The starting design is a 124-residue nanobody (VHH) directed at a DUF1801 domain-containing protein from Gammaproteobacteria. All structures here are computational predictions, and all outcomes are computed from their interfaces rather than measured. Numbering is sequential along each chain and follows no antibody scheme.

Target sequence: MNNQKPLSSKKPPVPNEDHQLIEDWIANAKPALNPVVSELDKLIVQELKNPRYAIKWGKAYYGSTQSGWCIELVAYDVSVNVVFLNGDQLDDPPELGNETRYVKIRNPEEAKSAQIAEWIKQSCQLSGWAW

Starting nanobody: QVQLQESGGGLVQAGGSLRLSCTVSGRILKKAILGWFRQAAGKGREFVAAMIWGDGTTYHTDSVKGRFTISKDSAKNTMYLQMNSLKPEDTAVYYCAHFFIPRFGGLTESNFNWGQGTQVTVSS

Folding the sequences together gives this model.
């Protein structure tokens, strides 16, 4: 099998089981976006077996013990970026980004779209950034 | 996670042929890798063959090259292993697996999605 060495000197965020980290993160960063994060969080957590969380570099990380980190959320003034760390492996991926791909979500209705749910479902099947 | 079910194993005389099937529940992404591994009694699990689902690129271990052919039927979500010119040394439990090449780090087989396995016994 073809093994690859890590390309980055950064260490992956340390996983935590406590979902409260996500709630605290958005409340401190951009509380007005809490409804958007809440919808995305529901979609992500339902797709992860044994979910793990982290807050690092101002970003919220989602992953599993099986696959590592697969999704990060980044809160801006009026939008949450959903960043797929394995985005170039998605079928029909979001247009923004390169190897990682992302989509901007501005309100809860955008978060409920079938396309967002499909990308989240695919991303959670993929191997991400192992810890 | 996808679930995998092998079928098609059995008892066959040396020189014979078998075709294994691996049916996958759920969507198989274009960059997913589906593979065949085998484990003989008292030995570790070894790689046999694999394909990249979307483009059909295939790989075979040297000992089966020319004798085994991996293929797929996309409409049935099924991967096949055609095994010809079978030898007693091919006797093993054959497993199908579903995995991806990680963006970071190396492959770890414990993280693959594995089928239950199907026994292939080649008698002399």
């Amino acid at each position: 099998m073809n093994n690859q060495k890590p390309l980055s000197s950064k260490k992956p965020p340390v996983p935590n089981e406590d979902h409260q980290l996500i709630e605290d993160w958005i409340a401190n960063a951009k509380p007005a976006l809490n409804p958007v994060v809440s919808e995305l969080d529901k979609l992500i957590v339902q797709e992860l077996k044994n979910p793990r969380y982290a807050i690092k570099w101002g970003k919220a990380y989602y992953g599993s013990t099986q696959s590592g980190w697969c999704i990060e959320l980044v809160a801006y003034d009026v939008s949450v970026n959903v960043v797929f760390l394995n985005g170039d492996q998605l079928d029909d991926p979001p247009e923004l980004g390169n190897e990682t791909r992302y989509v901007k979500i501005r309100n809860p209705e955008e978060a409920k779209s079938a396309q967002i749910a499909e990308w989240i479902k695919q991303s959670c099947q993929l191997s991400g950034w192992a810890w | 996670q996808v679930q995998l079910q092998e079928s098609g194993g059995g008892l066959v005389q040396a020189g014979g042929s078998l075709r294994l099937s691996c049916t996958v529940s759920g969507r198989i992404l274009k960059k997913a890798i589906l593979g065949w591994f085998r484990q003989a009694a008292g030995k570790g699990r070894e790689f046999v063959a694999a394909m990249i689902w979307g483009d059909g690129t295939t790989y075979h271990t040297d000992s089966v090259k020319g004798r085994f052919t991996i293929s797929k039927d996309s409409a049935k979500n099924t991967m096949y292993l055609q095994m010809n010119s079978l030898k007693p040394e091919d006797t093993a439990v054959y497993y199908c697996a579903h995995f991806f090449i990680p963006r970071f780090g190396g492959l770890t087989e414990s993280n693959f999605n594995w089928g239950q396995g199907t026994q292939v016994t080649v008698s002399s």

The nanobody docks through CDR1 and CDR3. In CDR1, R27 forms salt bridges with target D91 and E118, and L29 rests against target D91, Q122 and L126. The K30 backbone hydrogen-bonds to target D91, and K31 to the backbone of target D88. In CDR3, F100 lies against target L126, the I101 backbone hydrogen-bonds to target Q89, and R103 pairs with target E99. Each trial edits the incumbent, the best nanobody so far.

## Trial 1: T108P

T108P replaces a CDR3 threonine that has no stable target contact. Predicted binding stays about level, and the edit is not kept. Proline finds no partner either, and its rigid ring appears tolerated.

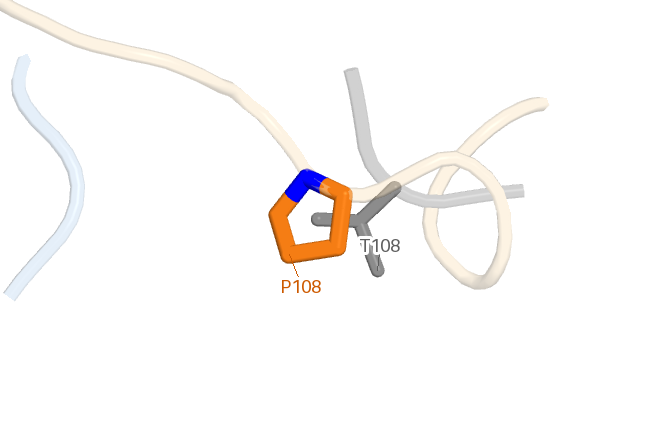
T108P, with no target residue near enough to draw; close-ups show old side chains in gray, new ones in orange and target residues in blue. Throughout, dashed lines are the polar contacts of just the one model drawn; the text counts only contacts that most of the models share.

## Trial 2: F100I and F104L

Two CDR3 rings become aliphatic: F100, against target L126, and F104, which grazes target G128 and W129. The change hurts predicted binding. No reliable pose emerges; lost aromatic surface may matter, but neither edit is isolated.

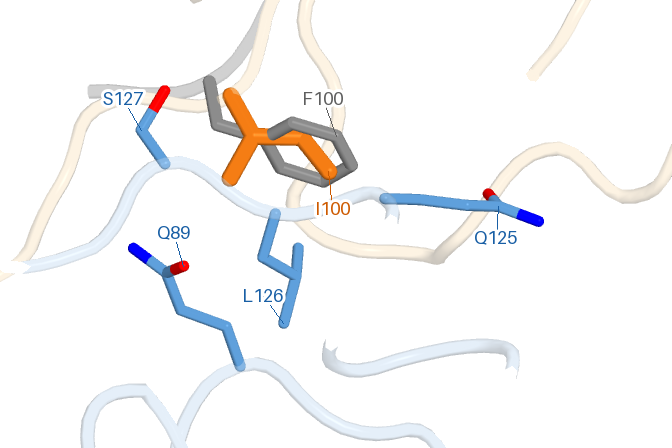
F100I overlaid on the earlier pose, near target Q89 and L126.

## Trial 3: R27Q and G106D

R27Q removes the charge paired with target D91 and E118, while G106D adds an acid at an unengaged CDR3 position. Judged against the incumbent, the pair confers little change in predicted binding and is set aside. Q27 hydrogen-bonds to target E118, perhaps offsetting the lost salt bridges, and D106 brushes target N3.

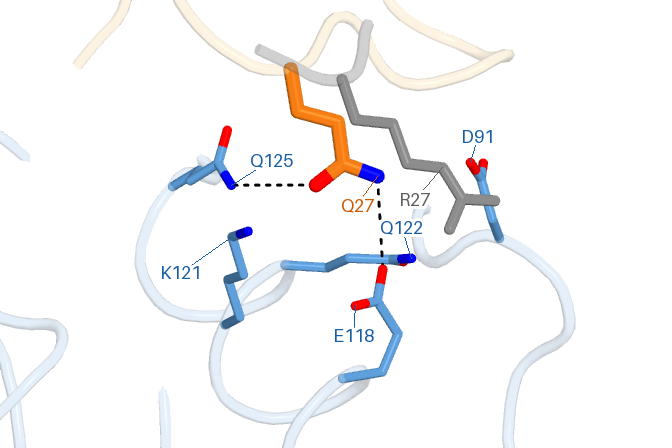
R27Q with target D91, E118 and Q122.

## Trial 4: P102V and F104D

Both edits alter light CDR3 contacts, P102 with target Q4 and F104 with target G128 and W129. The modelled hold on the target is looser. The variant cannot be placed confidently; valine may relax the loop, or aspartate may suit the nearby tryptophan poorly.

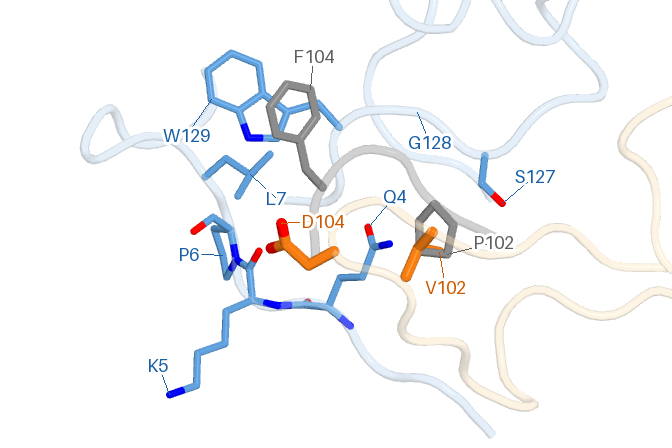
P102V and F104D overlaid on the earlier pose, near target Q4, G128 and W129.

## Trial 5: L29F and T108P

L29F enlarges the side chain against target D91, Q122 and L126, and T108P again alters a residue without steady contacts. With these edits the predicted interaction is reinforced, and both are carried forward.

F29 keeps the same partners in a shifted pose. R27 gains packing against target Q122 and K30 a salt bridge with target D92, although K31 approaches the like-charged target R101. Since T108P alone is neutral, L29F probably drives the gain, its ring perhaps covering the patch more fully.

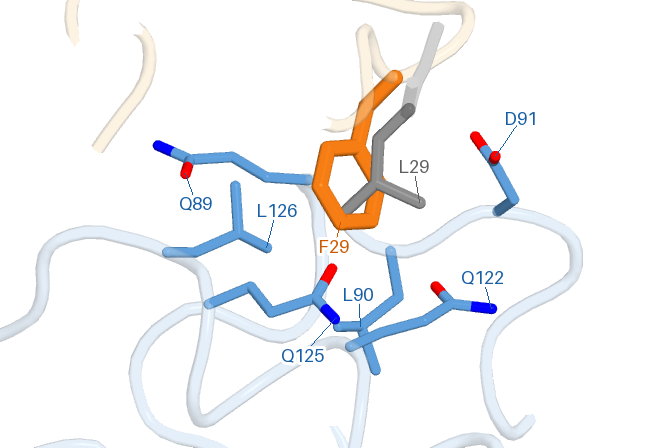
L29F with target D91, Q122 and L126.

## Trial 6: F29E

F29E puts an acid in place of the ring lying on target D91, Q122 and L126. Predicted binding moves sharply downward. No dependable pose results, plausibly because glutamate gives up nonpolar packing and repels target D91.

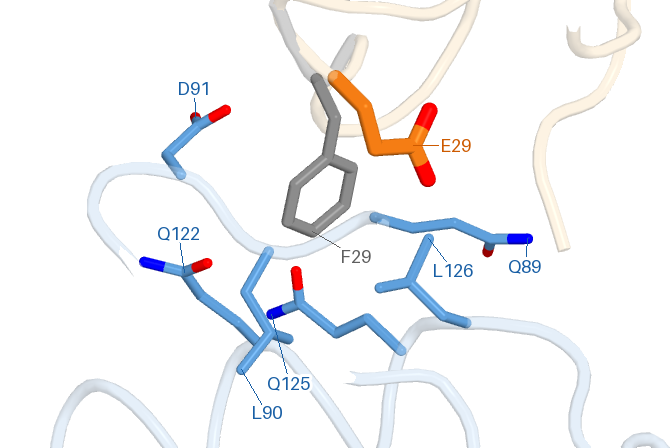
F29E overlaid on the earlier pose, near target D91, Q122 and L126.

## Trial 7: F29G and F100W

F29G removes that same ring, while F100W enlarges the one now touching target Q89 and L126. Predicted binding goes down steeply. The docking is uncertain: glycine probably leaves a gap and tryptophan may crowd its site, but their effects cannot be separated.

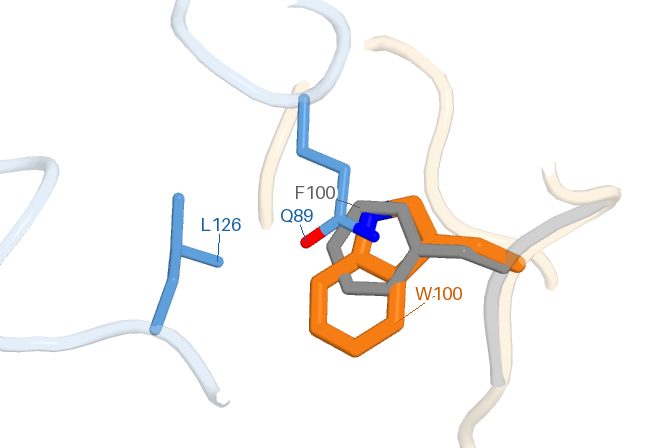
F100W overlaid on the earlier pose, near target Q89 and L126.

## Trial 8: R27H and R103Y

Two arginines are replaced. R27 bridges target D91 and E118 and touches Q122; R103 pairs with target D88, lies against E99 and hydrogen-bonds to the L85 backbone. The change badly hurts predicted binding. No trustworthy pose is found, and removing two positive charges from an acidic surface is a likely cause.

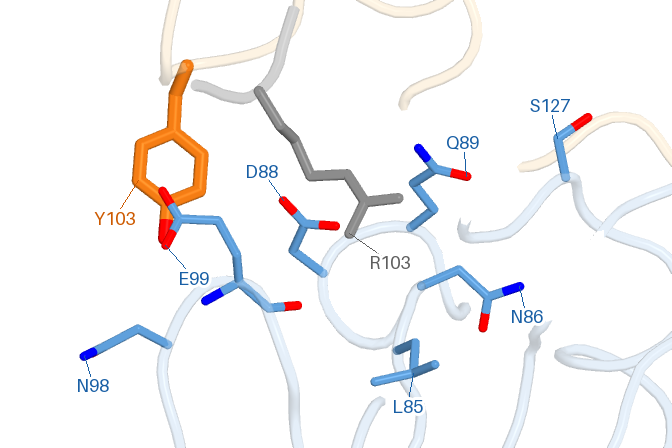
R103Y overlaid on the earlier pose, near target L85, D88 and E99.

## Trial 9: F29R

F29R substitutes a positive charge for the ring on target D91, Q122 and L126. Relative to the incumbent, it confers greatly diminished predicted binding, with no settled pose. Since both charges fare poorly here, the site seems to need nonpolar packing despite the neighbouring acid.

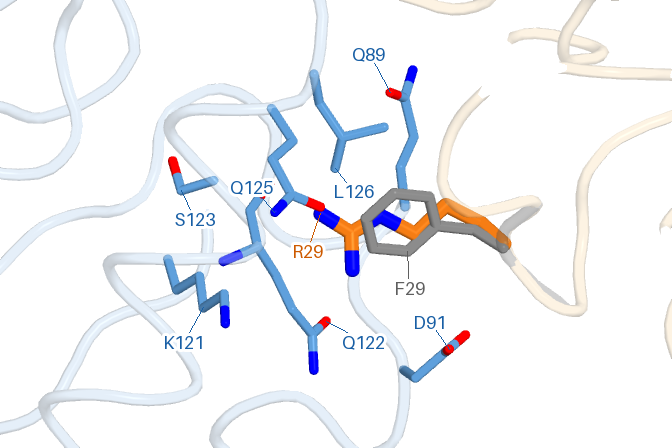
F29R overlaid on the earlier pose, near target D91, Q122 and L126.

## Trial 10: K30L and F100P

K30L replaces the lysine that contacts target D91 and pairs with D92, and F100P removes the ring on target Q89 and L126. The computed hold is far looser. Without a reliable pose, the lost salt bridge, lost packing and proline's backbone constraint all remain possible causes.

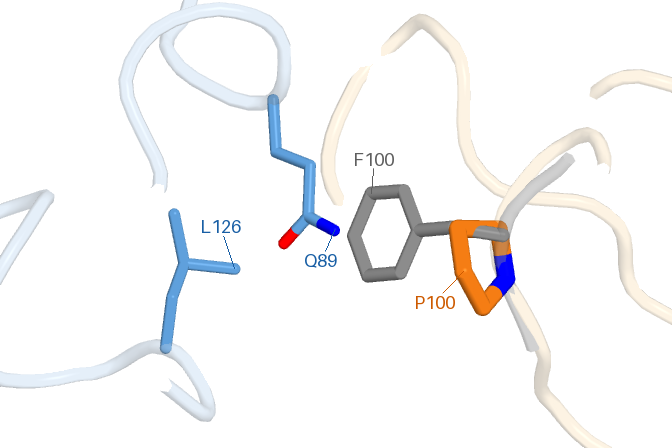
F100P overlaid on the earlier pose, near target Q89 and L126.

## Trial 11: G105S

G105S gives a small polar side chain to a CDR3 position with no lasting contact. The edit reinforces the predicted interaction and joins the incumbent.

The pose shifts, and S105 hydrogen-bonds to target E99 through both backbone and side chain. The F104 backbone also bonds to that glutamate, while L107 meets target S8 and P108 meets target L85. Serine probably helps by offering a hydroxyl and steadying the loop.

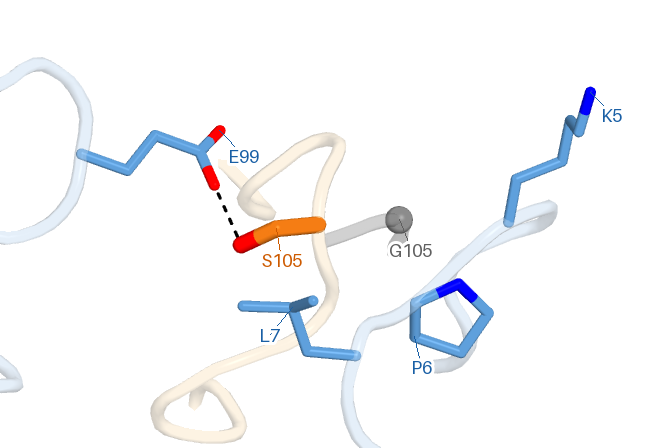
G105S near target P6 and E99, with the old binder overlaid on the new pose.

## Trial 12: G106D

G106D replaces a glycine that now skims target P6, S8 and E99. The direction of predicted binding is steeply downward.

D106 finds no stable partner, and the pose moves. F104 gains packing against target K5 and P6, but the F104 and S105 backbone bonds to target E99 disappear, as does the L107 contact with target S8. This edit seemed tolerated alongside R27Q in trial 3; with the position now beside target E99, its charge or bulk probably interferes.

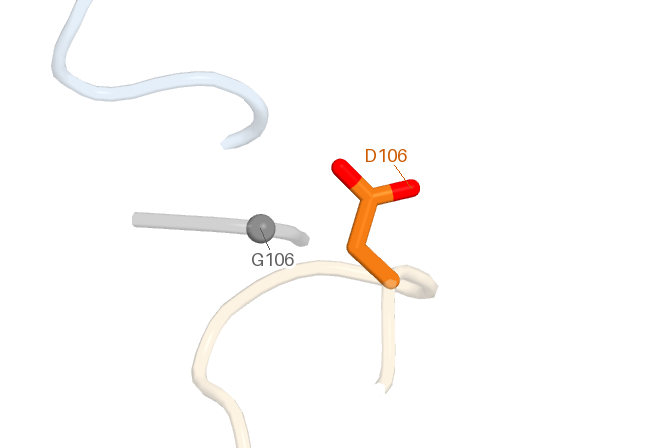
G106D, with the old binder overlaid on the new pose and no target residue in drawing range.

## Trial 13: K30N

K30N shortens and neutralizes the residue that contacts target D91 and pairs with D92. Predicted binding goes down. N30 keeps the contacts with target D91 and adds a hydrogen bond there, which apparently cannot replace the salt bridge. The pose also shifts, costing the S105 backbone bond and the packing of L107 and P108 against target S8 and L85.

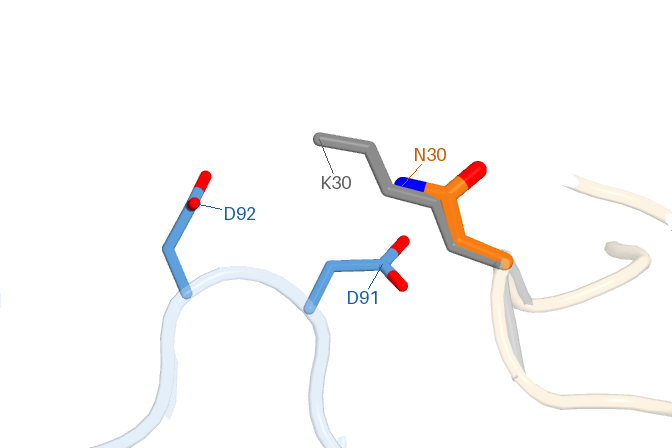
K30N with target D91 and D92.

## Trial 14: F100L and R103Y

F100L trims the residue on target Q89 and L126, while R103Y replaces the arginine now bridging target D88 and E99. The change severely hurts predicted binding, and no pose is well supported. Both variants containing R103Y fare very poorly, which suggests that the charge matters, although neither isolates it.

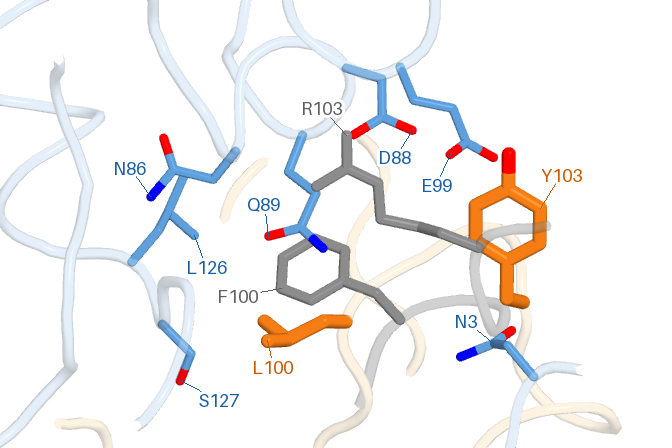
F100L and R103Y overlaid on the earlier pose, near target D88, Q89, E99 and L126.

## Trial 15: P102I

P102I replaces a proline in glancing contact with target N3. Compared with the incumbent, it confers diminished predicted binding. I102 has no steady partner, and the shifted pose loses R103 packing against target D88, the S105 backbone bond and the L107 contact with target S8. Proline probably shapes the loop for its neighbours.

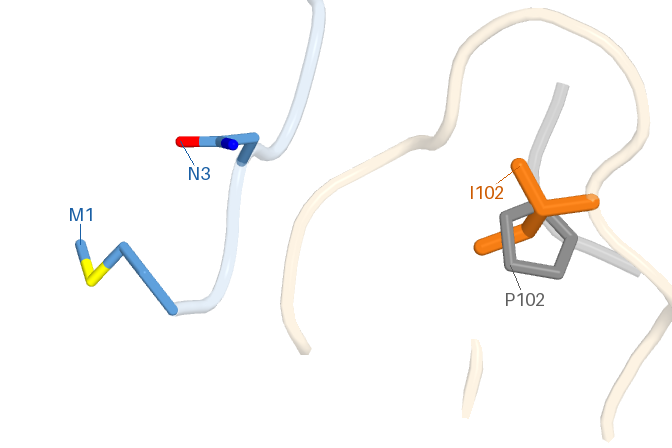
P102I with target M1 and N3.

## Trial 16: T57S and I101P

T57S in CDR2 and I101P in CDR3 alter residues that lack stable target contacts in the incumbent. The modelled hold is tighter, and both edits are retained. Neither new residue engages the target steadily, so contacts do not explain the gain. Proline may stiffen CDR3, but neither edit is tested alone.

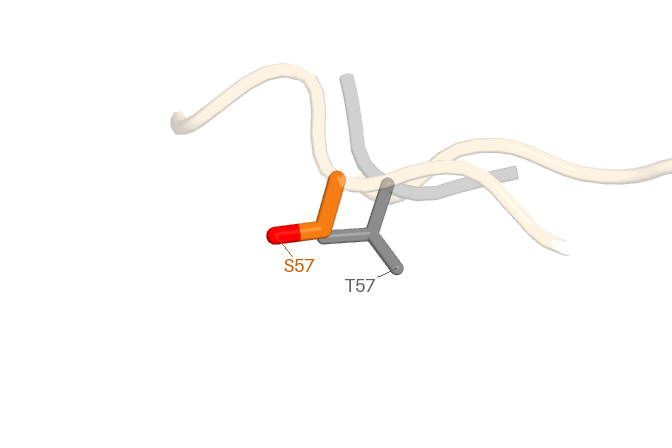
T57S, with no target residue near enough to draw.

## Trial 17: I33L and L107V

I33L alters an unengaged CDR1 residue, and L107V shortens the side chain resting on target S8 and W129. These edits undermine the predicted interaction. Neither new residue holds a contact, and F104 and S105 lose their hydrogen bonds to target E99. The longer reach of L107 may brace the loop, though I33L could also contribute.

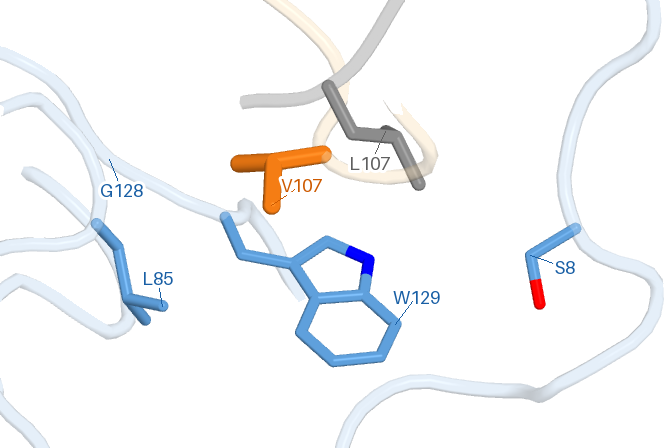
L107V with target S8 and W129.

## The final design

The best design comes from trial 16 and carries L29F, T57S, I101P, G105S and T108P. Its predicted binding is far better than that of the start, and its interface is modelled with moderate confidence.

Final nanobody: QVQLQESGGGLVQAGGSLRLSCTVSGRIFKKAILGWFRQAAGKGREFVAAMIWGDGSTYHTDSVKGRFTISKDSAKNTMYLQMNSLKPEDTAVYYCAHFFPPRFSGLPESNFNWGQGTQVTVSS

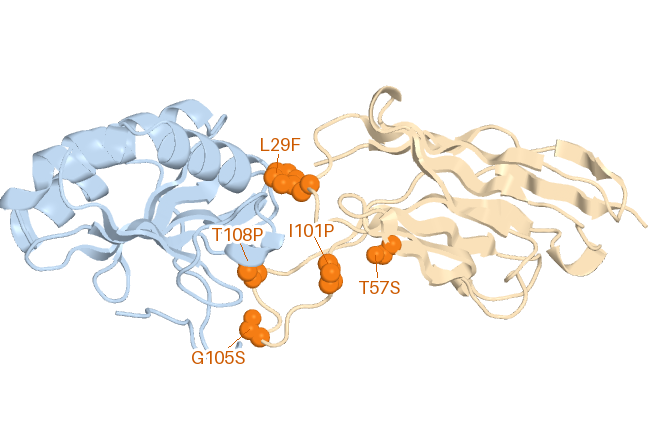
The final complex, with the target in pale blue, the binder in pale orange and side chains that differ from the start as orange spheres.

In CDR1, the predictions favor phenylalanine at position 29, against target L90, D91, Q122 and L126, and lysine at 30, paired with target D92. R27 bridges target D91 and E118, although glutamine appears tolerated in the starting design.

In CDR3, they favor proline at 102 and a small hydrogen-bond donor, serine, at 105 facing target E99. Paired edits give less direct support for phenylalanine at 100 against target Q89 and L126, arginine at 103 beside target D88 and E99, and leucine at 107 against target S8 and W129.

The predictions disfavor either charge at binder position 29, loss of the positive charges at 30 and probably 103, and aspartate at 106 once the loop lies beside target E99.